# Fitting a nanobody to a Bacteroidota DUF4783 protein

How can a nanobody cover a surface that is both oily and polar? This site, on a DUF4783 domain-containing protein from Bacteroidota, mixes tyrosines and aliphatic side chains with charged residues along its strands, flanked by loop segments near both chain ends. A binder has to bury the nonpolar parts without leaving polar groups stranded. All structures and binding outcomes here are predictions, with no experimental affinity data behind them.

Target sequence: MVMAFMSQPTQAQDLTAKIAAAIRTANAKELGNHFNQTLDLRTPDSEGTYSKVQAEMIVKSFFSKYPPASYTQNHQGKSNDGSQYAIGVYKSGKHSFRTYYLVKNIGGKPVIHQLKFESED

Starting nanobody: QVQLVESGGGVVQAGGSLRLSCAASGSIRRILTAAWYRQAPGNVRRLVAAILVFIGLTNYEDSVRGRFTISRDNAENTVSLQMNSLKPEDTAIYYCNVSKNPEPGSEKGSSWGQGTQVTVSS

Backbone model:
Amino acid sequence: MVMAFMSQPTQAQDLTAKIAAAIRTANAKELGNHFNQTLDLRTPDSEGTYSKVQAEMIVKSFFSKYPPASYTQNHQGKSNDGSQYAIGVYKSGKHSFRTYYLVKNIGGKPVIHQLKFESED
Amino acid sequence: QVQLVESGGGVVQAGGSLRLSCAASGSIRRILTAAWYRQAPGNVRRLVAAILVFIGLTNYEDSVRGRFTISRDNAENTVSLQMNSLKPEDTAIYYCNVSKNPEPGSEKGSSWGQGTQVTVSS
């Protein structure tokens, strides 16, 4: 029997740690360095498939409007195809966002294919 | 506490299709994973398909890959299983499961439906 979604140990993969750090420090440029050429992105003000450059600007705007007070990754793991996921909570003042991202390997390079900040308010 | 209502089961000839639906209500904000399991007579309950609800990442048991599709509708809080090219060996009671963990079917953090019968005649 194949398990649906295997949890990874809490020891961070390089990219998972870099993503968490970039989010905690509102570093949209560093986060954007890891974007695929297009990615699915959701923020309170934007939702769609965007180029890497567009997505970086949208995330920068999100960080400016909602500066991170904290970011915690609650779950992370791997799917059968080797894709990596993380689910966390991003807090900014009174606002709380459930944060999801999906990383895929493209030509041996891990890149972010999905990034979503969904309001919990 | 989460309540699950399954529908869509029935009797169908081999090669046919059915669509199962599972509507969730109650304390559903923390659900991370939805899944369908099945249990044939005399066998243990086994995973058929699972989906990470917000990411949309799916996984399938090998014997149904390419024939079954799990999907979700967050607006209606439902999870569906489209079953195509049905075979007699797909005959089973199908159970909906939702979990607060990425792993479906866990004893803690899971909720189960009561099951719906699928019967595939040759």
């Amino acid at each position: 029997m194949v398990m649906a979604f295997m949890s990874q140990p809490t020891q961070a993969q390089d990219l998972t740690a870099k993503i968490a750090a970039a989010i905690r420090t509102a570093n949209a440029k560093e986060l954007g360095n890891h974007f695929n050429q297009t990615l699915d992105l959701r923020t309170p003000d934007s939702e769609g498939t965007y180029s890497k450059v567009q997505a970086e600007m949208i995330v920068k705007s999100f960080f400016s409007k909602y500066p991170p007070a904290s970011y915690t990754q609650n779950h992370q793991g791997k799917s059968n195809d080797g894709s990596q996921y993380a689910i966390g909570v991003y807090k900014s003042g009174k606002h709380s966002f459930r944060t999801y991202y999906l990383v895929k390997n493209i030509g041996g390079k891990p890149v972010i294919h999905q990034l979503k900040f969904e309001s919990e308010d | 506490q989460v309540q699950l209502v399954e529908s869509g089961g029935g009797v169908v000839q081999a090669g046919g299709s059915l669509r199962l639906s599972c509507a969730a209500s109650g304390s559903i904000r923390r659900i991370l994973t939805a899944a369908w399991y099945r249990q044939a007579p005399g066998n243990v309950r086994r995973l058929v398909a699972a989906i990470l609800v917000f990411i949309g990442l799916t996984n399938y048991e090998d014997s149904v890959r390419g024939r079954f599709t799990i999907s979700r509708d967050n607006a209606e809080n439902t999870v569906s299983l489209q079953m195509n090219s049905l075979k007699p060996e797909d005959t089973a009671i199908y159970y909906c499961n939702v979990s607060k963990n990425p792993e479906p079917g866990s004893e803690k953090g899971s909720s189960w439906g009561q099951g719906t019968q699928v019967t595939v005649s040759s």

Numbering is sequential along each chain. Every mutation is in the nanobody, and each step modifies the current lead, initially the starting design.

## CDR2 and CDR3 on the aromatic surface

Step 1. What does Leu52→Ile do in CDR2?

Result: Predicted affinity falls. Leu52 lies against the target's Phe5 and Tyr85, but the variant cannot be placed on the target with confidence. Isoleucine moves the branch closer to the backbone, though without a reliable structure the cause of the loss stays open.

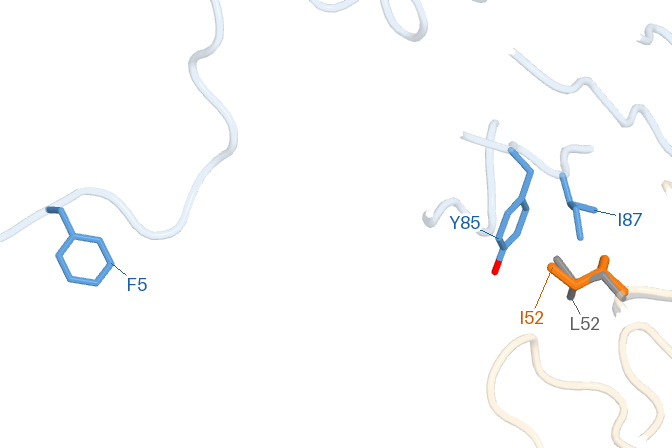
Leu52→Ile near Phe5, Tyr85 and Ile87, with the old side chain gray, the new one orange and target residues blue. Each close-up shows one of several predicted models, with close polar atoms joined by dashes; the text follows the consensus of the predictions, so the two can differ.

Step 2. How does Pro102→Leu fare in CDR3?

Result: It ranks worse. Proline touches the target's His75 and Tyr85; leucine keeps His75 but trades Tyr85 for Phe5. Elsewhere, the binder's Leu32 gains target Tyr100, while its Arg29 loses a hydrogen bond to the Glu120 backbone. The longer side chain may disturb how the nanobody sits.

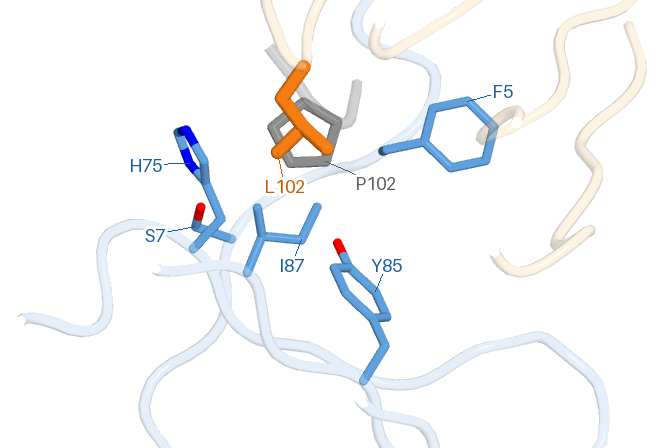
Pro102→Leu with target Phe5, His75, Tyr85 and Ile87.

## The middle of CDR2

Step 3. What comes of combining Ile55→Tyr and Leu57→Phe?

Result: A large predicted loss. In the current lead, Ile55 nestles against target Tyr85, Tyr100 and Leu102, and Leu57 meets Phe5 and Ser79. The variant yields no trustworthy complex. The rings may be too bulky, but neither can be blamed individually.

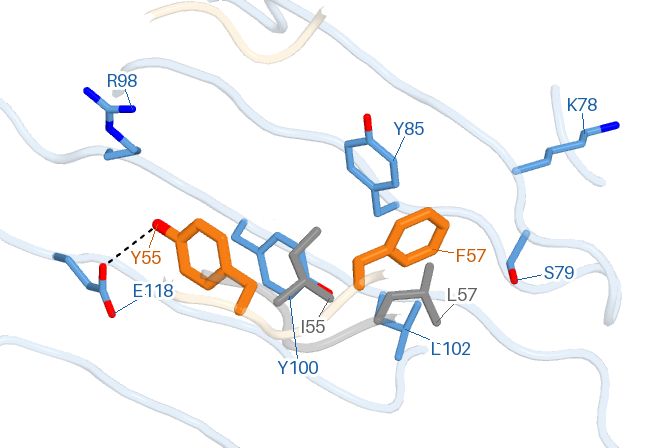
Ile55→Tyr and Leu57→Phe among target Ser79, Tyr85, Tyr100 and Leu102.

Step 4. What is the effect of Ile55→Gly?

Result: Computed binding goes down. Glycine only grazes the target's Tyr100, Gln114 and Lys116, giving up isoleucine's packing and its backbone hydrogen bond to Gln114. The binder's Phe54 picks up target Thr99 and Glu118, which apparently does not compensate for the emptied hydrophobic space.

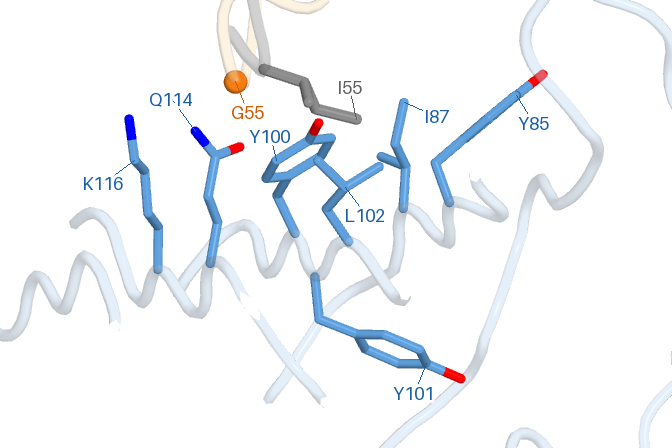
Ile55→Gly beside target Tyr85, Tyr100, Leu102 and Gln114.

Step 5. How does Thr58→Tyr affect the design?

Result: It is predicted to be strongly deleterious. Thr58 merely brushes target Phe5, yet with tyrosine no dependable binding arrangement emerges. So light a contact does not explain so large an effect. The starting design remains the current lead.

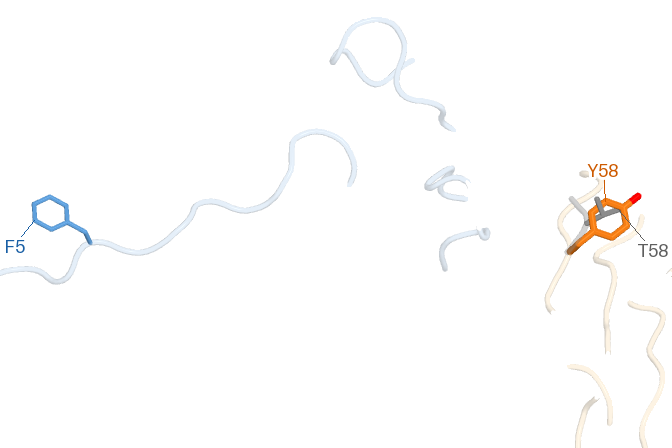
Thr58→Tyr near target Phe5.

## Around the target's Phe5 and Tyr100

Step 6. What happens with Leu52→Ile and Leu57→Val in CDR2, plus Pro102→Val in CDR3?

Result: A predicted gain, and the trio becomes the current lead. Position 52 keeps its partners and adds target Ile87, position 57 adds Tyr85, and Val102 exchanges Tyr85 for Phe5. The binder's Glu103 gains a hydrogen bond to the Ala4 backbone, although its Asn59 lets go of target Asn80.

These compact, β-branched side chains may fit well as a set. Leu52→Ile ranks worse alone, so its value appears to depend on its neighbours, and no single mutation can take the credit.

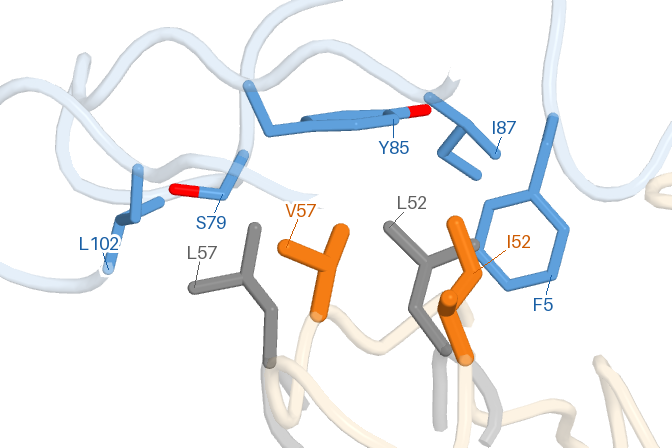
Leu57→Val and Leu52→Ile with target Phe5, Ser79, Tyr85 and Ile87.

Step 7. Where does Phe54→Ile in CDR2 leave the design?

Result: Predicted affinity rises, and the mutation is carried forward. Like phenylalanine, isoleucine rests on target Tyr100 and Glu118, and its backbone hydrogen-bonds to Lys116. The differences lie elsewhere: the binder's Ile55 now packs against Gln114, and its Arg29 bonds to the Asp121 backbone. A smaller hydrophobic group may let the loops settle more closely.

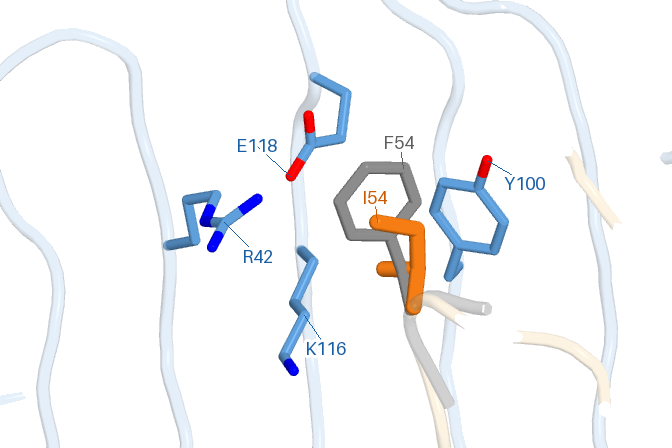
Phe54→Ile beside target Tyr100, Lys116 and Glu118.

Step 8. How do Val57→Met and Asn59→Tyr in CDR2 fare with Val102→Phe in CDR3?

Result: The variant ranks far worse. In the current lead, Val57 contacts target Ser79 and Tyr85, Asn59 hydrogen-bonds to the Ala4 backbone, and Val102 meets Phe5 and His75. No reliable placement is found for the variant. Every replacement is larger, so crowding is plausible, though its source is unknown.

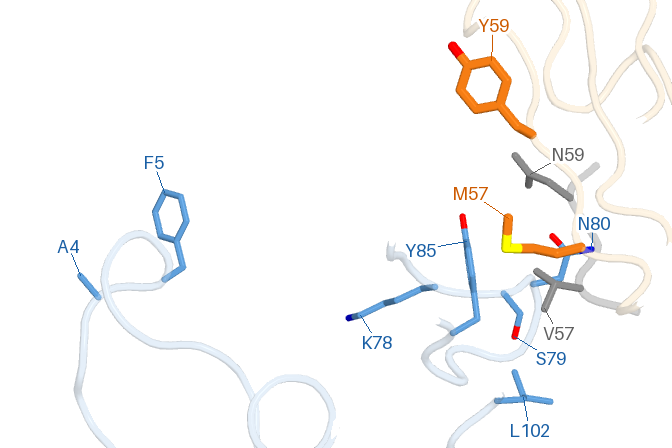
Val57→Met and Asn59→Tyr near target Ala4, Phe5, Ser79 and Tyr85.

Step 9. What do Ile51→Leu and Ile55→Leu do in CDR2?

Result: Computed binding drops. Position 51 only skims target Phe5 either way. Leu55 retains Tyr100 and Gln114 but swaps Tyr85 for Tyr101. The binder's Asn59 and Tyr60 gain hydrogen bonds to target Asn80, while its Arg29 loses Asp121 and its Leu32 loses Ile87. With composition unchanged, side-chain shape probably matters, though the mutations' effects cannot be separated.

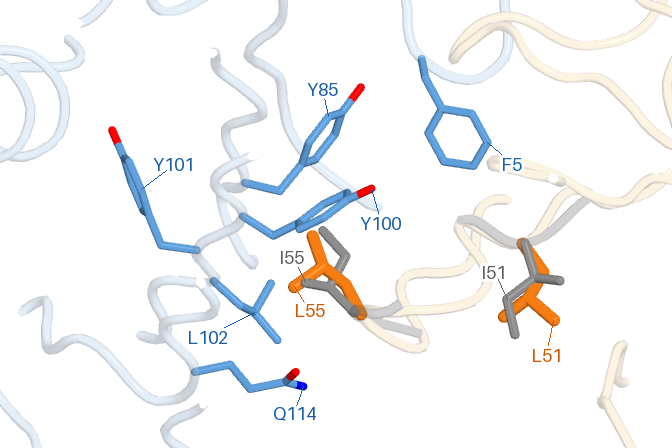
Ile55→Leu and Ile51→Leu with target Phe5, Tyr85, Tyr100 and Tyr101.

## CDR1 and the two ends of the target chain

Step 10. What follows from Arg29→Pro in CDR1 with Ala50→Leu and Ile52→Val in CDR2?

Result: Predicted affinity falls sharply. Proline cannot donate arginine's hydrogen bonds to the backbone of target Glu120 and Asp121. Positions 50 and 52 both leave Phe5, with Val52 holding only Tyr85. The nanobody shifts, and its Thr33, Leu47 and Asn59 lose their hold on target Phe5 or Ala4. Weakening both ends of the site together probably accounts for the size of the loss.

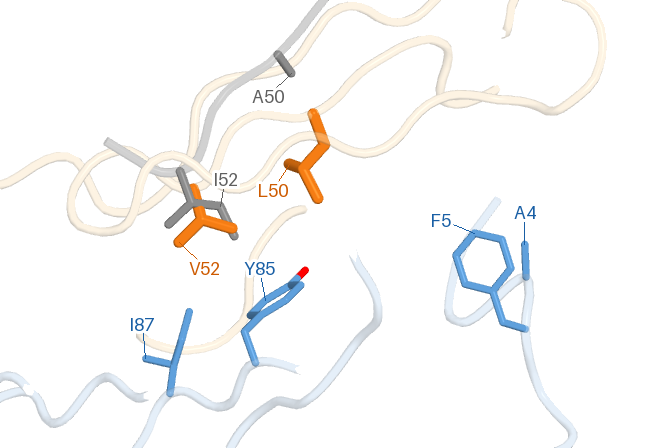
Ile52→Val and Ala50→Leu near target Ala4, Phe5, Tyr85 and Ile87.

Step 11. What does Glu103→Arg do in CDR3?

Result: It is predicted to be deleterious. Glutamate lies along target Met3 and Ala4 and hydrogen-bonds to the backbone of Ala4 and Phe5, whereas arginine finds no lasting partner. The binder's Thr33 and Leu47 also lose this segment. A carboxylate can accept hydrogen bonds from backbone NH groups and arginine's side chain cannot, which likely explains the loss.

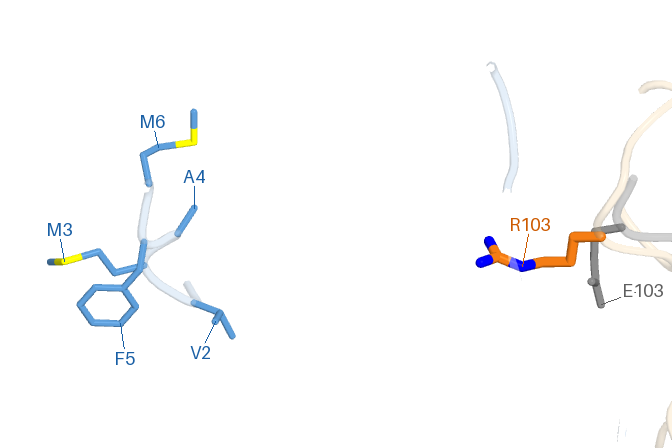
Glu103→Arg beside target Met3, Ala4 and Phe5.

Step 12. How does CDR1 respond to Arg29→Ser, Arg30→Ser and Leu32→Ser?

Result: A predicted loss. Ser29 forfeits the hydrogen bonds to target Glu120 and Asp121, and Ser30 drops an already faint contact. Leu32 packs against target Ile87 and Tyr100, but serine only brushes Arg98 and Tyr100. Serine seems too short to stand in for either arginine's reach or leucine's nonpolar bulk.

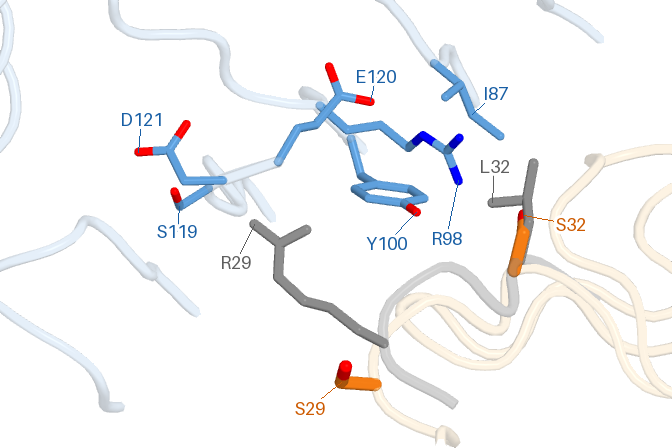
Leu32→Ser and Arg29→Ser with target Ile87, Tyr100, Glu120 and Asp121.

Step 13. What comes of Arg29→Thr in CDR1 with Ala50→Val and Thr58→Ser in CDR2?

Result: Computed binding goes down steeply. Thr29 makes no stable contact, Val50 loses alanine's contact with target Phe5, and position 58 stays marginal. The binder's Thr33, Asn59 and Glu103 also shed contacts with the target's N-terminal segment. As in step 10, enlarging Ala50 coincides with losing Phe5, suggesting a tight space, although Arg29 changes both times too.

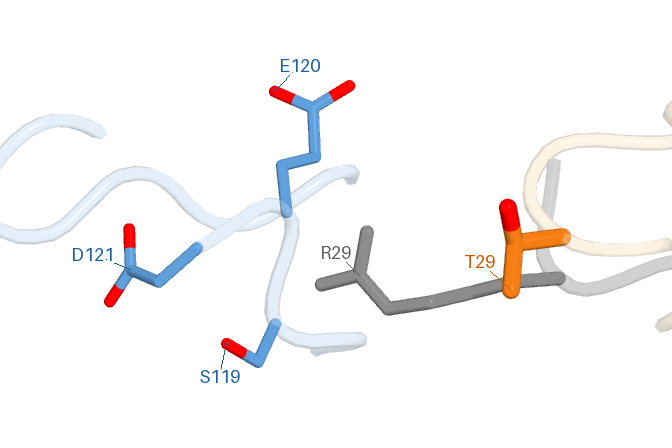
Arg29→Thr near target Ser119, Glu120 and Asp121.

## Position 32 and the wider interface

Step 14. What is the outcome of Leu32→Ile in CDR1 with Ile54→Leu in CDR2?

Result: The pair ranks better and becomes the current lead. Position 32 moves from target Ile87 and Tyr100 to Arg98, while the binder's Val102 takes up Ile87 and its Ile52 takes up Tyr100. Leu54 keeps its existing contacts and adds packing on target Lys116. The nonpolar stems of arginine and lysine may offer useful extra surface, but either mutation could drive the gain.

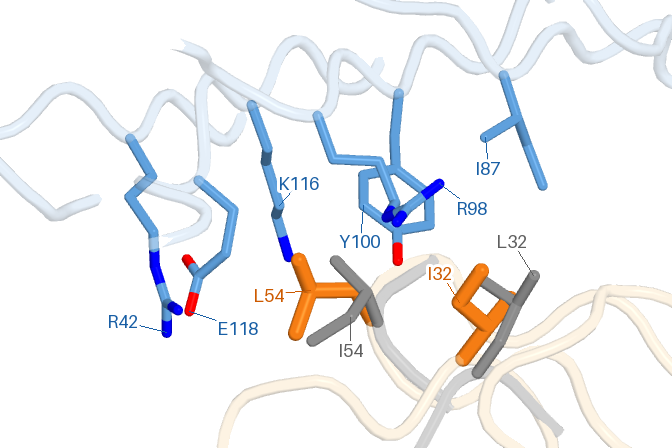
Ile54→Leu and Leu32→Ile among target Ile87, Arg98, Tyr100, Lys116 and Glu118.

Step 15. What happens with Ile32→Ser in CDR1 and Pro104→Lys in CDR3?

Result: A large predicted loss. Ser32 keeps only a glancing contact with target Arg98 and Tyr100, and Lys104 gives up proline's packing on Ala4. The binder's Glu103 turns to target His75, abandoning its hydrogen bonds to Ala4 and Phe5. Proline's rigidity may help aim that glutamate, though the serine could also contribute to the loss.

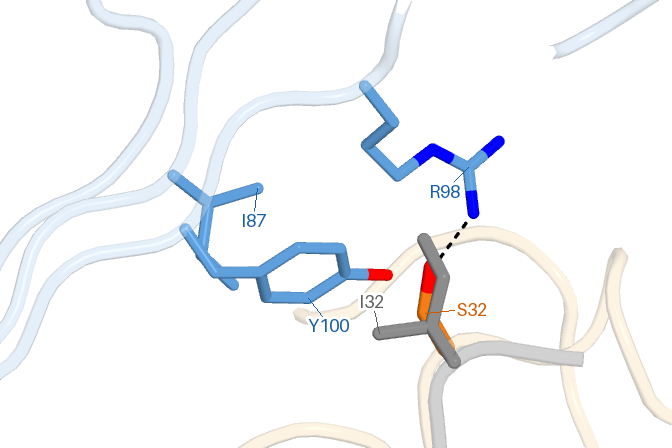
Ile32→Ser with target Ile87, Arg98 and Tyr100.

## What this target wants

The best design overall comes from step 14. It carries Leu32→Ile, Leu52→Ile, Phe54→Leu, Leu57→Val and Pro102→Val, ranks far better than the start, and has a confidently predicted interface.

Final sequence: QVQLVESGGGVVQAGGSLRLSCAASGSIRRIITAAWYRQAPGNVRRLVAAIIVLIGVTNYEDSVRGRFTISRDNAENTVSLQMNSLKPEDTAIYYCNVSKNVEPGSEKGSSWGQGTQVTVSS

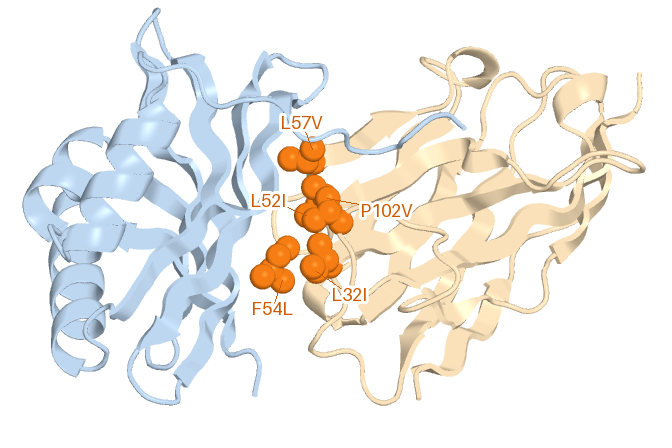
The whole final complex, with the target pale blue, the binder pale orange and side chains that differ from the start as orange spheres.

The predictions favor a core of modest aliphatic side chains over the target's Phe5, Tyr85, Ile87 and Tyr100. The binder's Ile52, Val57 and Val102 supply this as a set, together with Ile55 and a small Ala50. Its Leu54 and Ile32 extend the nonpolar cover to target Lys116 and Arg98, and the backbone at positions 54 and 55 hydrogen-bonds to Lys116 and Gln114.

At the edges, the predictions favor polar groups that reach the target's backbone. The binder needs an acceptor such as Glu103 for Ala4 and Phe5, with Pro104 and Asn59 also holding Ala4. It keeps both CDR1 arginines, with Arg29 finally resting against target Asp121 and Arg30 bonding to the Glu120 backbone.

The predictions disfavor glycine at binder position 55, tyrosine at 58, arginine at 103 and, alone, leucine at 102. On the weaker evidence of combined mutations, they also argue against new aromatic rings at 55, 57, 59 or 102, enlarging Ala50, replacing Arg29 or putting serine at 32.